Engineer: The target is the eukaryotic H/ACA ribonucleoprotein complex subunit 2: MGKKDKSEKKKEVEDDDDAEDGSKKQVFLSPIASPLAGKKLTKKALKCIKKASGAKTLRRGVKEVVKALKKDTKGLCIIAGNISPIDVIAHVPILCEEKAVPYCYVPSKEELGQASLTKRPTSIVLVTCAADFKEAYEELSAEMAALAPASS

The starting design is a 70-residue minibinder: SEEELMRRRRKAYYRRNGRWMLEMAREQTGDRAKIRRAERLFEELLRAVDSNDLDEAYRKFIQSYDLVMQ

Predicted complex (target, then binder):
Amino acid sequence: MGKKDKSEKKKEVEDDDDAEDGSKKQVFLSPIASPLAGKKLTKKALKCIKKASGAKTLRRGVKEVVKALKKDTKGLCIIAGNISPIDVIAHVPILCEEKAVPYCYVPSKEELGQASLTKRPTSIVLVTCAADFKEAYEELSAEMAALAPASS
Amino acid sequence: SEEELMRRRRKAYYRRNGRWMLEMAREQTGDRAKIRRAERLFEELLRAVDSNDLDEAYRKFIQSYDLVMQ
Repeated sequence: MGKKDKSEKKKEVEDDDDAEDGSKKQVFLSPIASPLAGKKLTKKALKCIKKASGAKTLRRGVKEVVKALKKDTKGLCIIAGNISPIDVIAHVPILCEEKAVPYCYVPSKEELGQASLTKRPTSIVLVTCAADFKEAYEELSAEMAALAPASS
Repeated sequence: SEEELMRRRRKAYYRRNGRWMLEMAREQTGDRAKIRRAERLFEELLRAVDSNDLDEAYRKFIQSYDLVMQ
């Protein structure tokens, strides 16, 4: 029974860096992390993010993504589901809804950072299409759109 | 109009996710005072949405989130 946080009741093993997934780490998932990508879609999103980073069509971070969305940049927005405090990113899904930009959550900012080719956790990215990965982008876009609630 | 459609989408988001957070508060605790506060926050959120006070709606939305996370 490992301890992640000596003062917290939620005790998770910190020295298990690649197994910080699953049910025992999901205690930090935001209650508004919806739609949440399942395991398979998460893999597709992270792969597409890595390709966008290499093609230099990836925006990362709240300020850069919000700026792009306000200028009507089209793309796919992927948000980490474990960000706290929430008001750091809470306005981003709202802006995506307003601009009809597909968005979804993936479970952890650590995975998002790794896909973005950085060691730092990354809260949010915006993927725009490039010829280098157009087919992967369009597949991800369609699957993300299928996650959207019917009323929106 | 485009602005009206954007406003409708934002309002729908607040209603959907605000209700979700209230349901979570009811399921996660037996603390009646916390549940009553969550209910008041959702009512205030809905009033702000209905009156087009979207800055106030955002504030109530964040307060609802913070309450659930306590």

Where does it sit?

Analyst: Binder helices 1 and 3 lie across a largely hydrophobic target surface made of loop residues P31 and I32 and helical residues A90, P93 and I94, with acidic E97 and E98 alongside. Every structure and binding verdict here is computed, with no experimental measurement behind it.

Engineer: The first candidate swaps R9V in binder helix 1 and F61Y in helix 3. R9 lies against target E97 and E98, hydrogen bonding to the E98 backbone, while F61 rests on target I32.

Analyst: It scores far below the starting design, and no reliable pose emerges. Valine cannot make arginine's side-chain hydrogen bond, and tyrosine adds a hydroxyl near a hydrophobic residue. Either could be responsible.

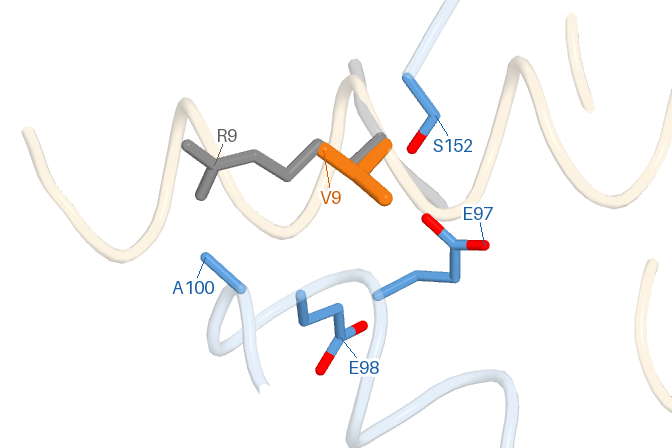
R9V near target E97 and E98, with the old side chain gray, the new one orange and target residues blue. Throughout, dashed lines are the polar contacts of just the one model drawn; only those that persist from model to model count as bonds in the text.

Engineer: What about M6F, R10L and Y13F in helix 1? M6 touches target E98, R10 touches I94 and forms a salt bridge with E98, and Y13 covers P93, I94 and E97.

Analyst: The modelled interaction gets much weaker, leaving the binder's placement uncertain. Leucine cannot keep the salt bridge, a plausible cost, though the two phenylalanines may contribute.

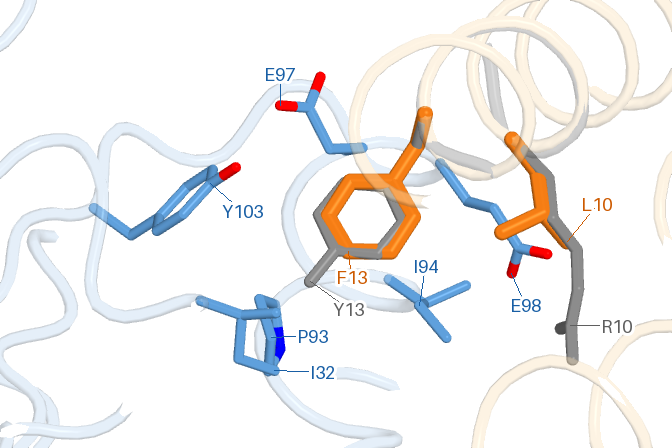
Y13F and R10L with target P93, I94, E97 and E98.

Engineer: Take Y14W with Y58H. Binder Y14 leans on target I94, and Y58, in helix 3, meets A90, H91 and I94.

Analyst: That candidate is far less likely to bind, by the model, and has no dependable pose. Both tyrosines share target I94, so a bulkier ring on one side or a smaller, more polar one on the other might spoil the fit.

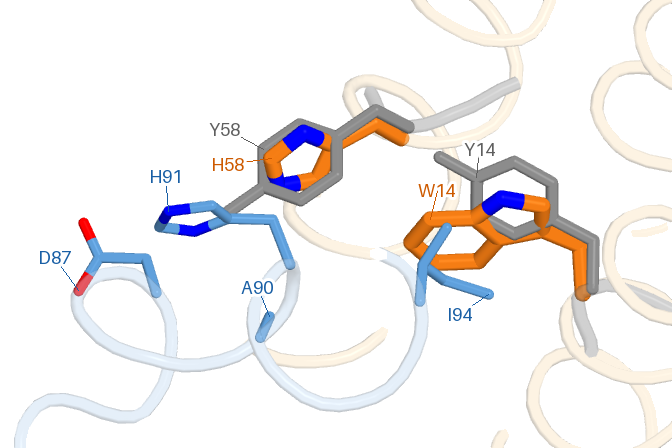
Y58H and Y14W around target A90, H91 and I94.

Engineer: And V68I alone? That valine, near the end of helix 3, touches target P31.

Analyst: It scores above the start and becomes the working design. I68 touches the same proline, and its extra carbon probably covers the nonpolar ring more fully.

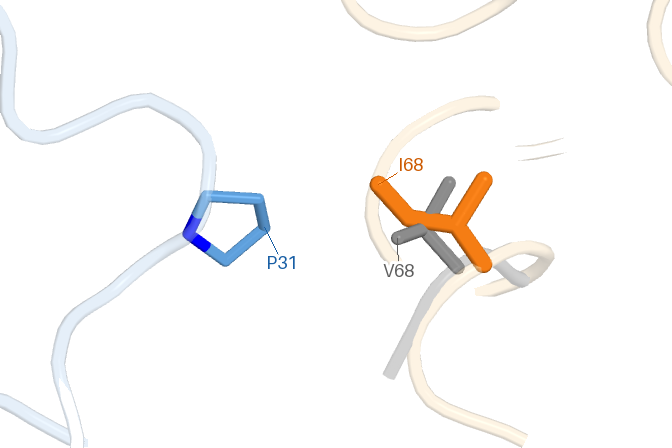
V68I beside target P31.

Engineer: Now M6R, W20R and Q28E in helix 1. M6 touches target E98, W20 hydrogen bonds to the target backbone at P31, and Q28 has no lasting contact.

Analyst: The modelled interaction gets stronger, so all three carry forward. R20 lies against target S34 and hydrogen bonds to it. R6 keeps the E98 contact, though it brings its positive charge near target K99, and E28 stays off the interface. Binder M21 also picks up P31, while Y65 lets go of I32. Arginine may suit the polar edge at S34, but no single swap can take the credit.

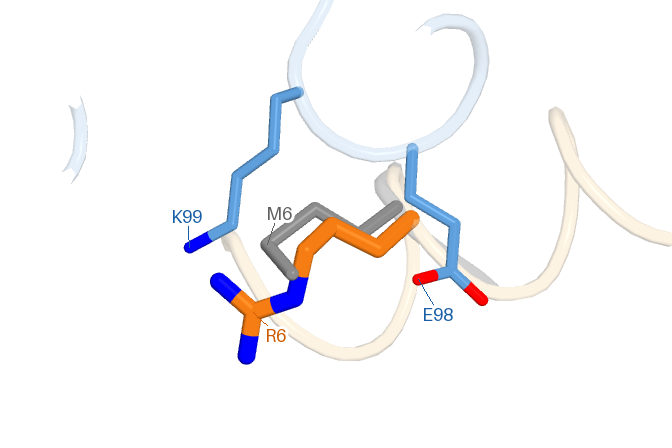
M6R next to target E98 and K99.

Engineer: What does R6T do, given that R6 rests on target E98 close to K99?

Analyst: It scores far below the working design. T6 still touches E98, so the contacts do not explain the drop. Threonine is short, branched and less comfortable in a helix than methionine or arginine, which may matter.

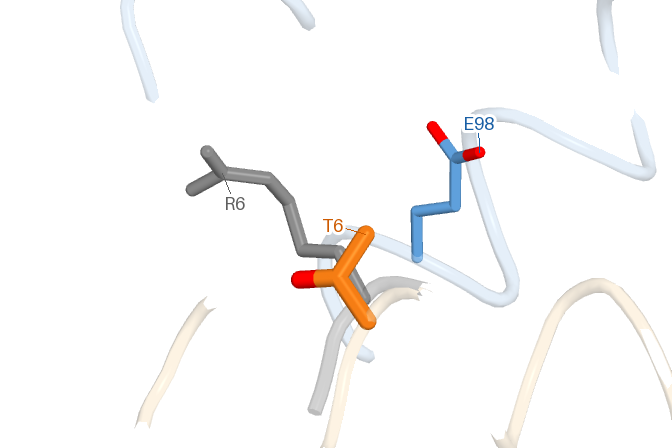
R6T beside target E98.

Engineer: Consider N17M, M21D and M24W in helix 1. N17 only grazes target I32 and S34, M21 contacts P31 and I32, and M24 contacts P31.

Analyst: The score is essentially unchanged, and the working design stays. M17 settles on I32 and W24 keeps P31, but D21 hardly reaches the proline. Binder Y65 regains I32, while both it and M69 lose P31. Gains and losses in nonpolar contact may cancel.

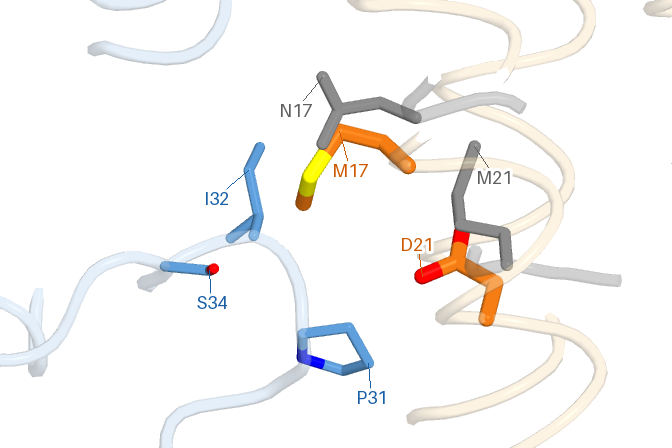
N17M and M21D with target P31, I32 and S34.

Engineer: How about R10S with Y13R? R10 has its salt bridge to target E98 and its contact with I94, and Y13 spans P93, I94 and E97.

Analyst: By the model, binding becomes much less likely, and no trustworthy pose is found. Serine is too short and uncharged to replace R10, and arginine may be a poor substitute for a ring over proline and isoleucine. The two effects cannot be separated.

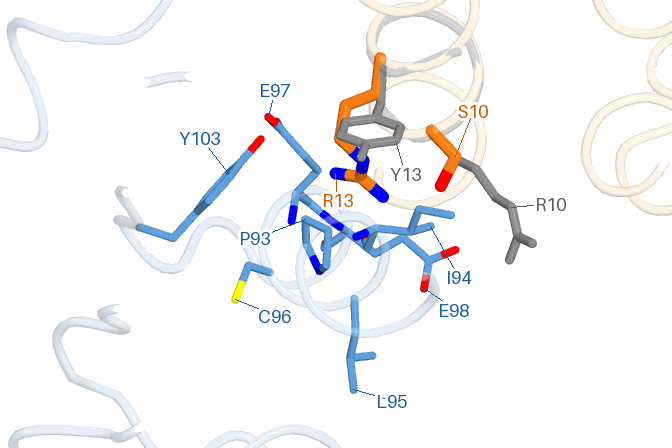
Y13R and R10S facing target P93, I94, E97 and E98.

Engineer: Y65F removes just a hydroxyl in helix 3. In the working design, that tyrosine sits against target P31 and I86.

Analyst: The modelled interaction weakens sharply. F65 keeps both contacts, while binder R20 stops resting on S34 and Y58 gains H91. The hydroxyl may serve a polar role, since Y65 hydrogen bonds to target S30 in the starting design. That bond is not evident in the working design, so the explanation is tentative.

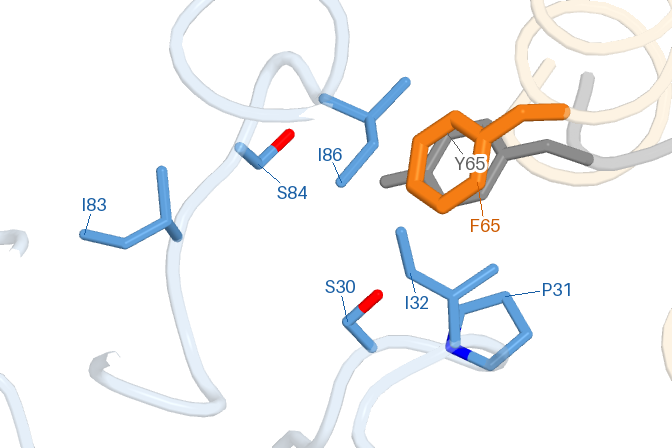
Y65F among target S30, P31, I32 and I86.

Engineer: Then Y13V, with I62R and M69L in helix 3? Y13 covers target P93, I94 and E97, I62 just brushes I86, D87 and A90, and M69 touches F28 and P31.

Analyst: This candidate scores far below the working design, with no convincing placement. Valine cannot span what the tyrosine ring covers, although the new charge at 62 or the shorter reach at 69 could also hurt.

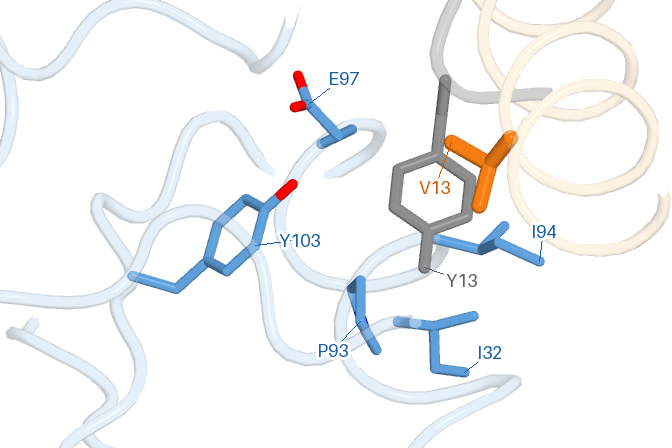
Y13V near target P93, I94 and E97.

Engineer: Suppose those same binder residues, with the same starting contacts, become Y13I, I62S and M69W.

Analyst: Binding is again far less likely, by the model, and the pose is unresolved. Every replacement of Y13 so far accompanies a large drop, suggesting that tyrosine matters there, but none comes without other swaps.

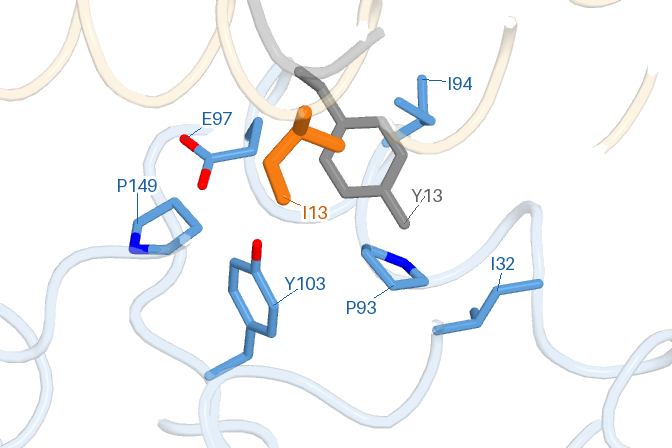
Y13I with target P93, I94 and E97.

Engineer: What about A25L? That helix 1 alanine makes no persistent contact with the target.

Analyst: It scores level with the working design and is not kept. L25 makes no lasting contact either, so the extra bulk probably has nothing on the target to cover.

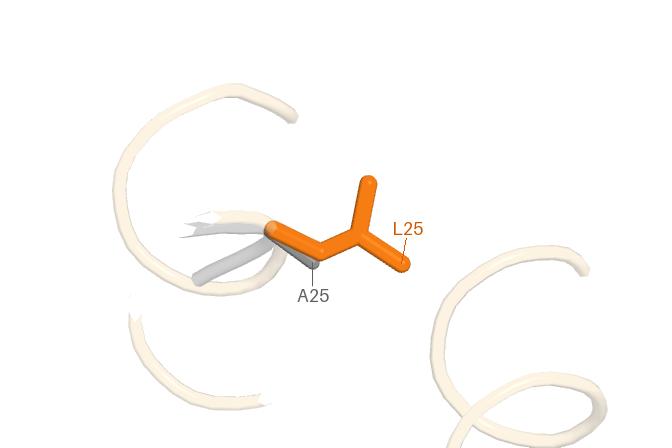
A25L, with no target residue close enough to draw.

Engineer: Next come Y14K and R16L in helix 1. Y14 rests on target I94, while R16 forms a salt bridge with E97 and touches P149.

Analyst: The modelled interaction gets far weaker. The binder shifts, with L16 moving onto target I32, P93 and I94 and K14 losing steady contact. Binder R9 gains a salt bridge to E98, R15 reaches P149 and Y58 hydrogen bonds to the D87 backbone, but R6 leaves E98 and R9 leaves E97. The new contacts apparently cannot replace the original ring and charge pair.

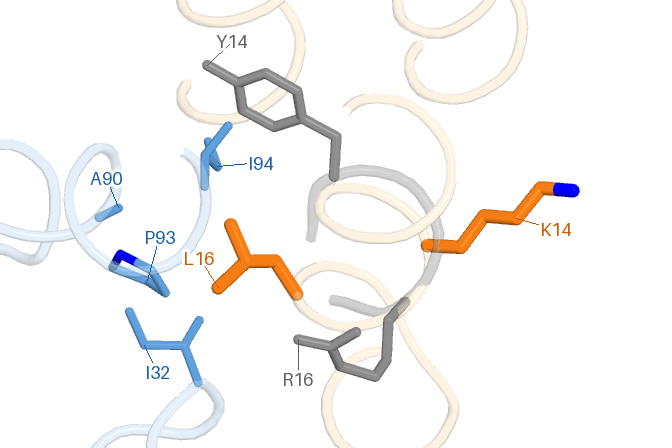
R16L and Y14K with target I32, A90, P93 and I94.

Engineer: And R16G, R20K and F61I? R16 engages target E97 and P149, R20 hydrogen bonds to S34, and F61 lies on I32.

Analyst: That scores well below the working design, a large fall with no reliable pose. Glycine gives up the salt bridge and tends to loosen helices, but the shorter lysine or the missing aromatic ring could share the blame.

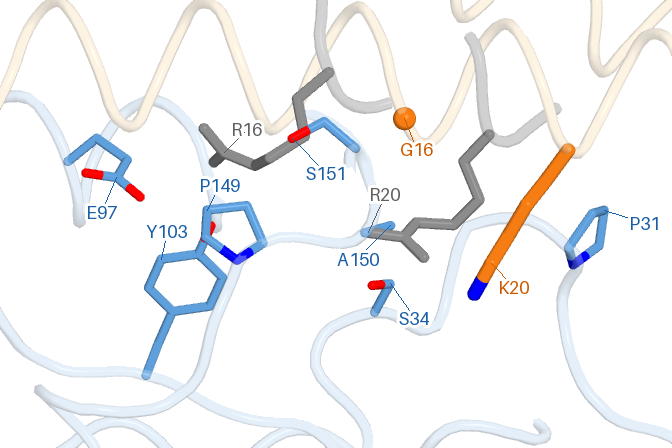
R20K and R16G near target S34, E97 and P149.

Engineer: How do N17M and Y58F fare together? N17 skims target I32 and S34, and Y58 currently contacts A90 and I94.

Analyst: The pair is more likely to bind, by the model, and joins the working design. M17 lies against both I32 and S34, while F58 keeps A90 and I94 and adds H91. Methionine plausibly fills space that asparagine leaves open, and the ring at 58 seems to manage without a hydroxyl. Neither swap appears alone, so their shares are unknown.

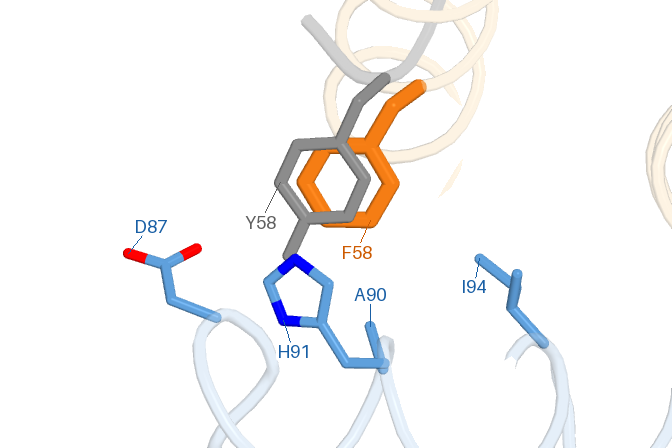
Y58F with target A90, H91 and I94.

Engineer: Take R6M with E23R in helix 1. R6 now has a salt bridge to target D72, touches E98 and sits near K99. E23 has no steady partner on the target.

Analyst: The modelled interaction strengthens, and both swaps are kept. M6 holds the E98 contact, giving up the salt bridge but also the like charge beside K99. R23 has no steady contact. Relief of repulsion may help, as might a more positive binder near the acidic patch, but neither is isolated.

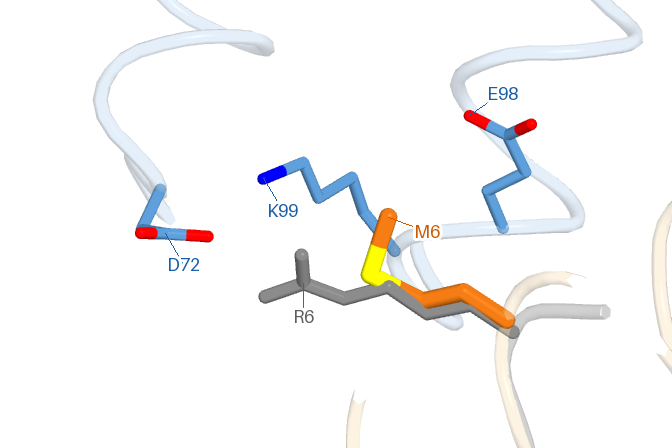
R6M with target D72, E98 and K99.

Engineer: What of Y14N and R16Y? Y14 still rests on target I94, and R16 pairs with E97 and touches P149.

Analyst: The candidate scores far below the working design. N14 scarcely reaches I94, and Y16 keeps P149 and hydrogen bonds to S34 but loses the salt bridge. Binder R9 loses its backbone hydrogen bond, M17 leaves S34 and I68 leaves P31, though Y65 gains I32. Losing cover over I94 and the charge opposite E97 probably outweighs the new contacts.

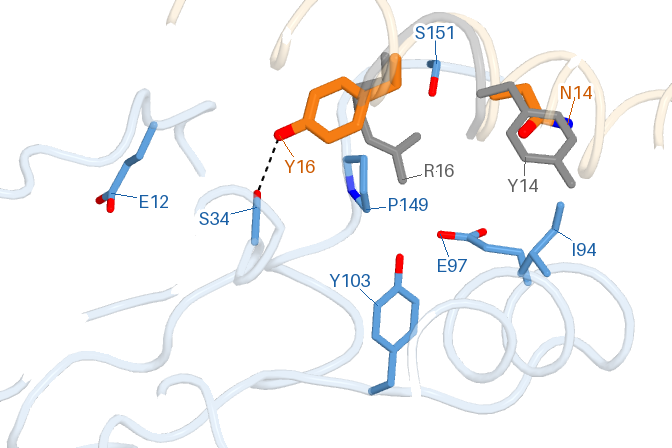
R16Y and Y14N with target S34, I94, E97 and P149.

Engineer: Which design comes out best overall?

Analyst: The one carrying N17M, W20R, E23R, Q28E, Y58F and V68I, with position 6 back to methionine. It scores far above the start and has a confidently predicted interface: SEEELMRRRRKAYYRRMGRRMLRMAREETGDRAKIRRAERLFEELLRAVDSNDLDEAFRKFIQSYDLIMQ

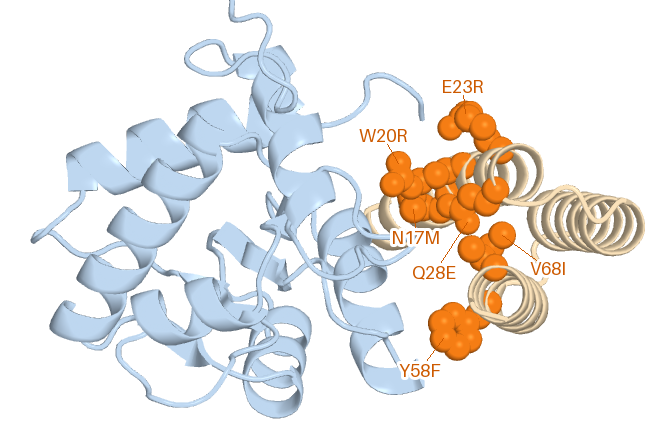
The final complex, with the target pale blue, the binder pale orange and side chains that differ from the start as orange spheres.

Engineer: So what does this target want from a binder?

Analyst: The predictions favor arginines at binder positions 9, 10 and 16 facing target E97 and E98, and aromatic rings at Y13, Y14 and F58 around target I94. At the target's P31 and I32 loop, they favor nonpolar cover from M17, M21, M24, F61, I68 and M69, with R20 at the polar edge. Most of that evidence comes from combined swaps. Single swaps support isoleucine over valine at 68, tyrosine over phenylalanine at 65, and a long side chain rather than threonine at 6. The predictions discourage removing the arginines opposite the acidic patch or replacing the rings around I94 with small or polar residues, and they show no gain from extra bulk at 25, away from the target.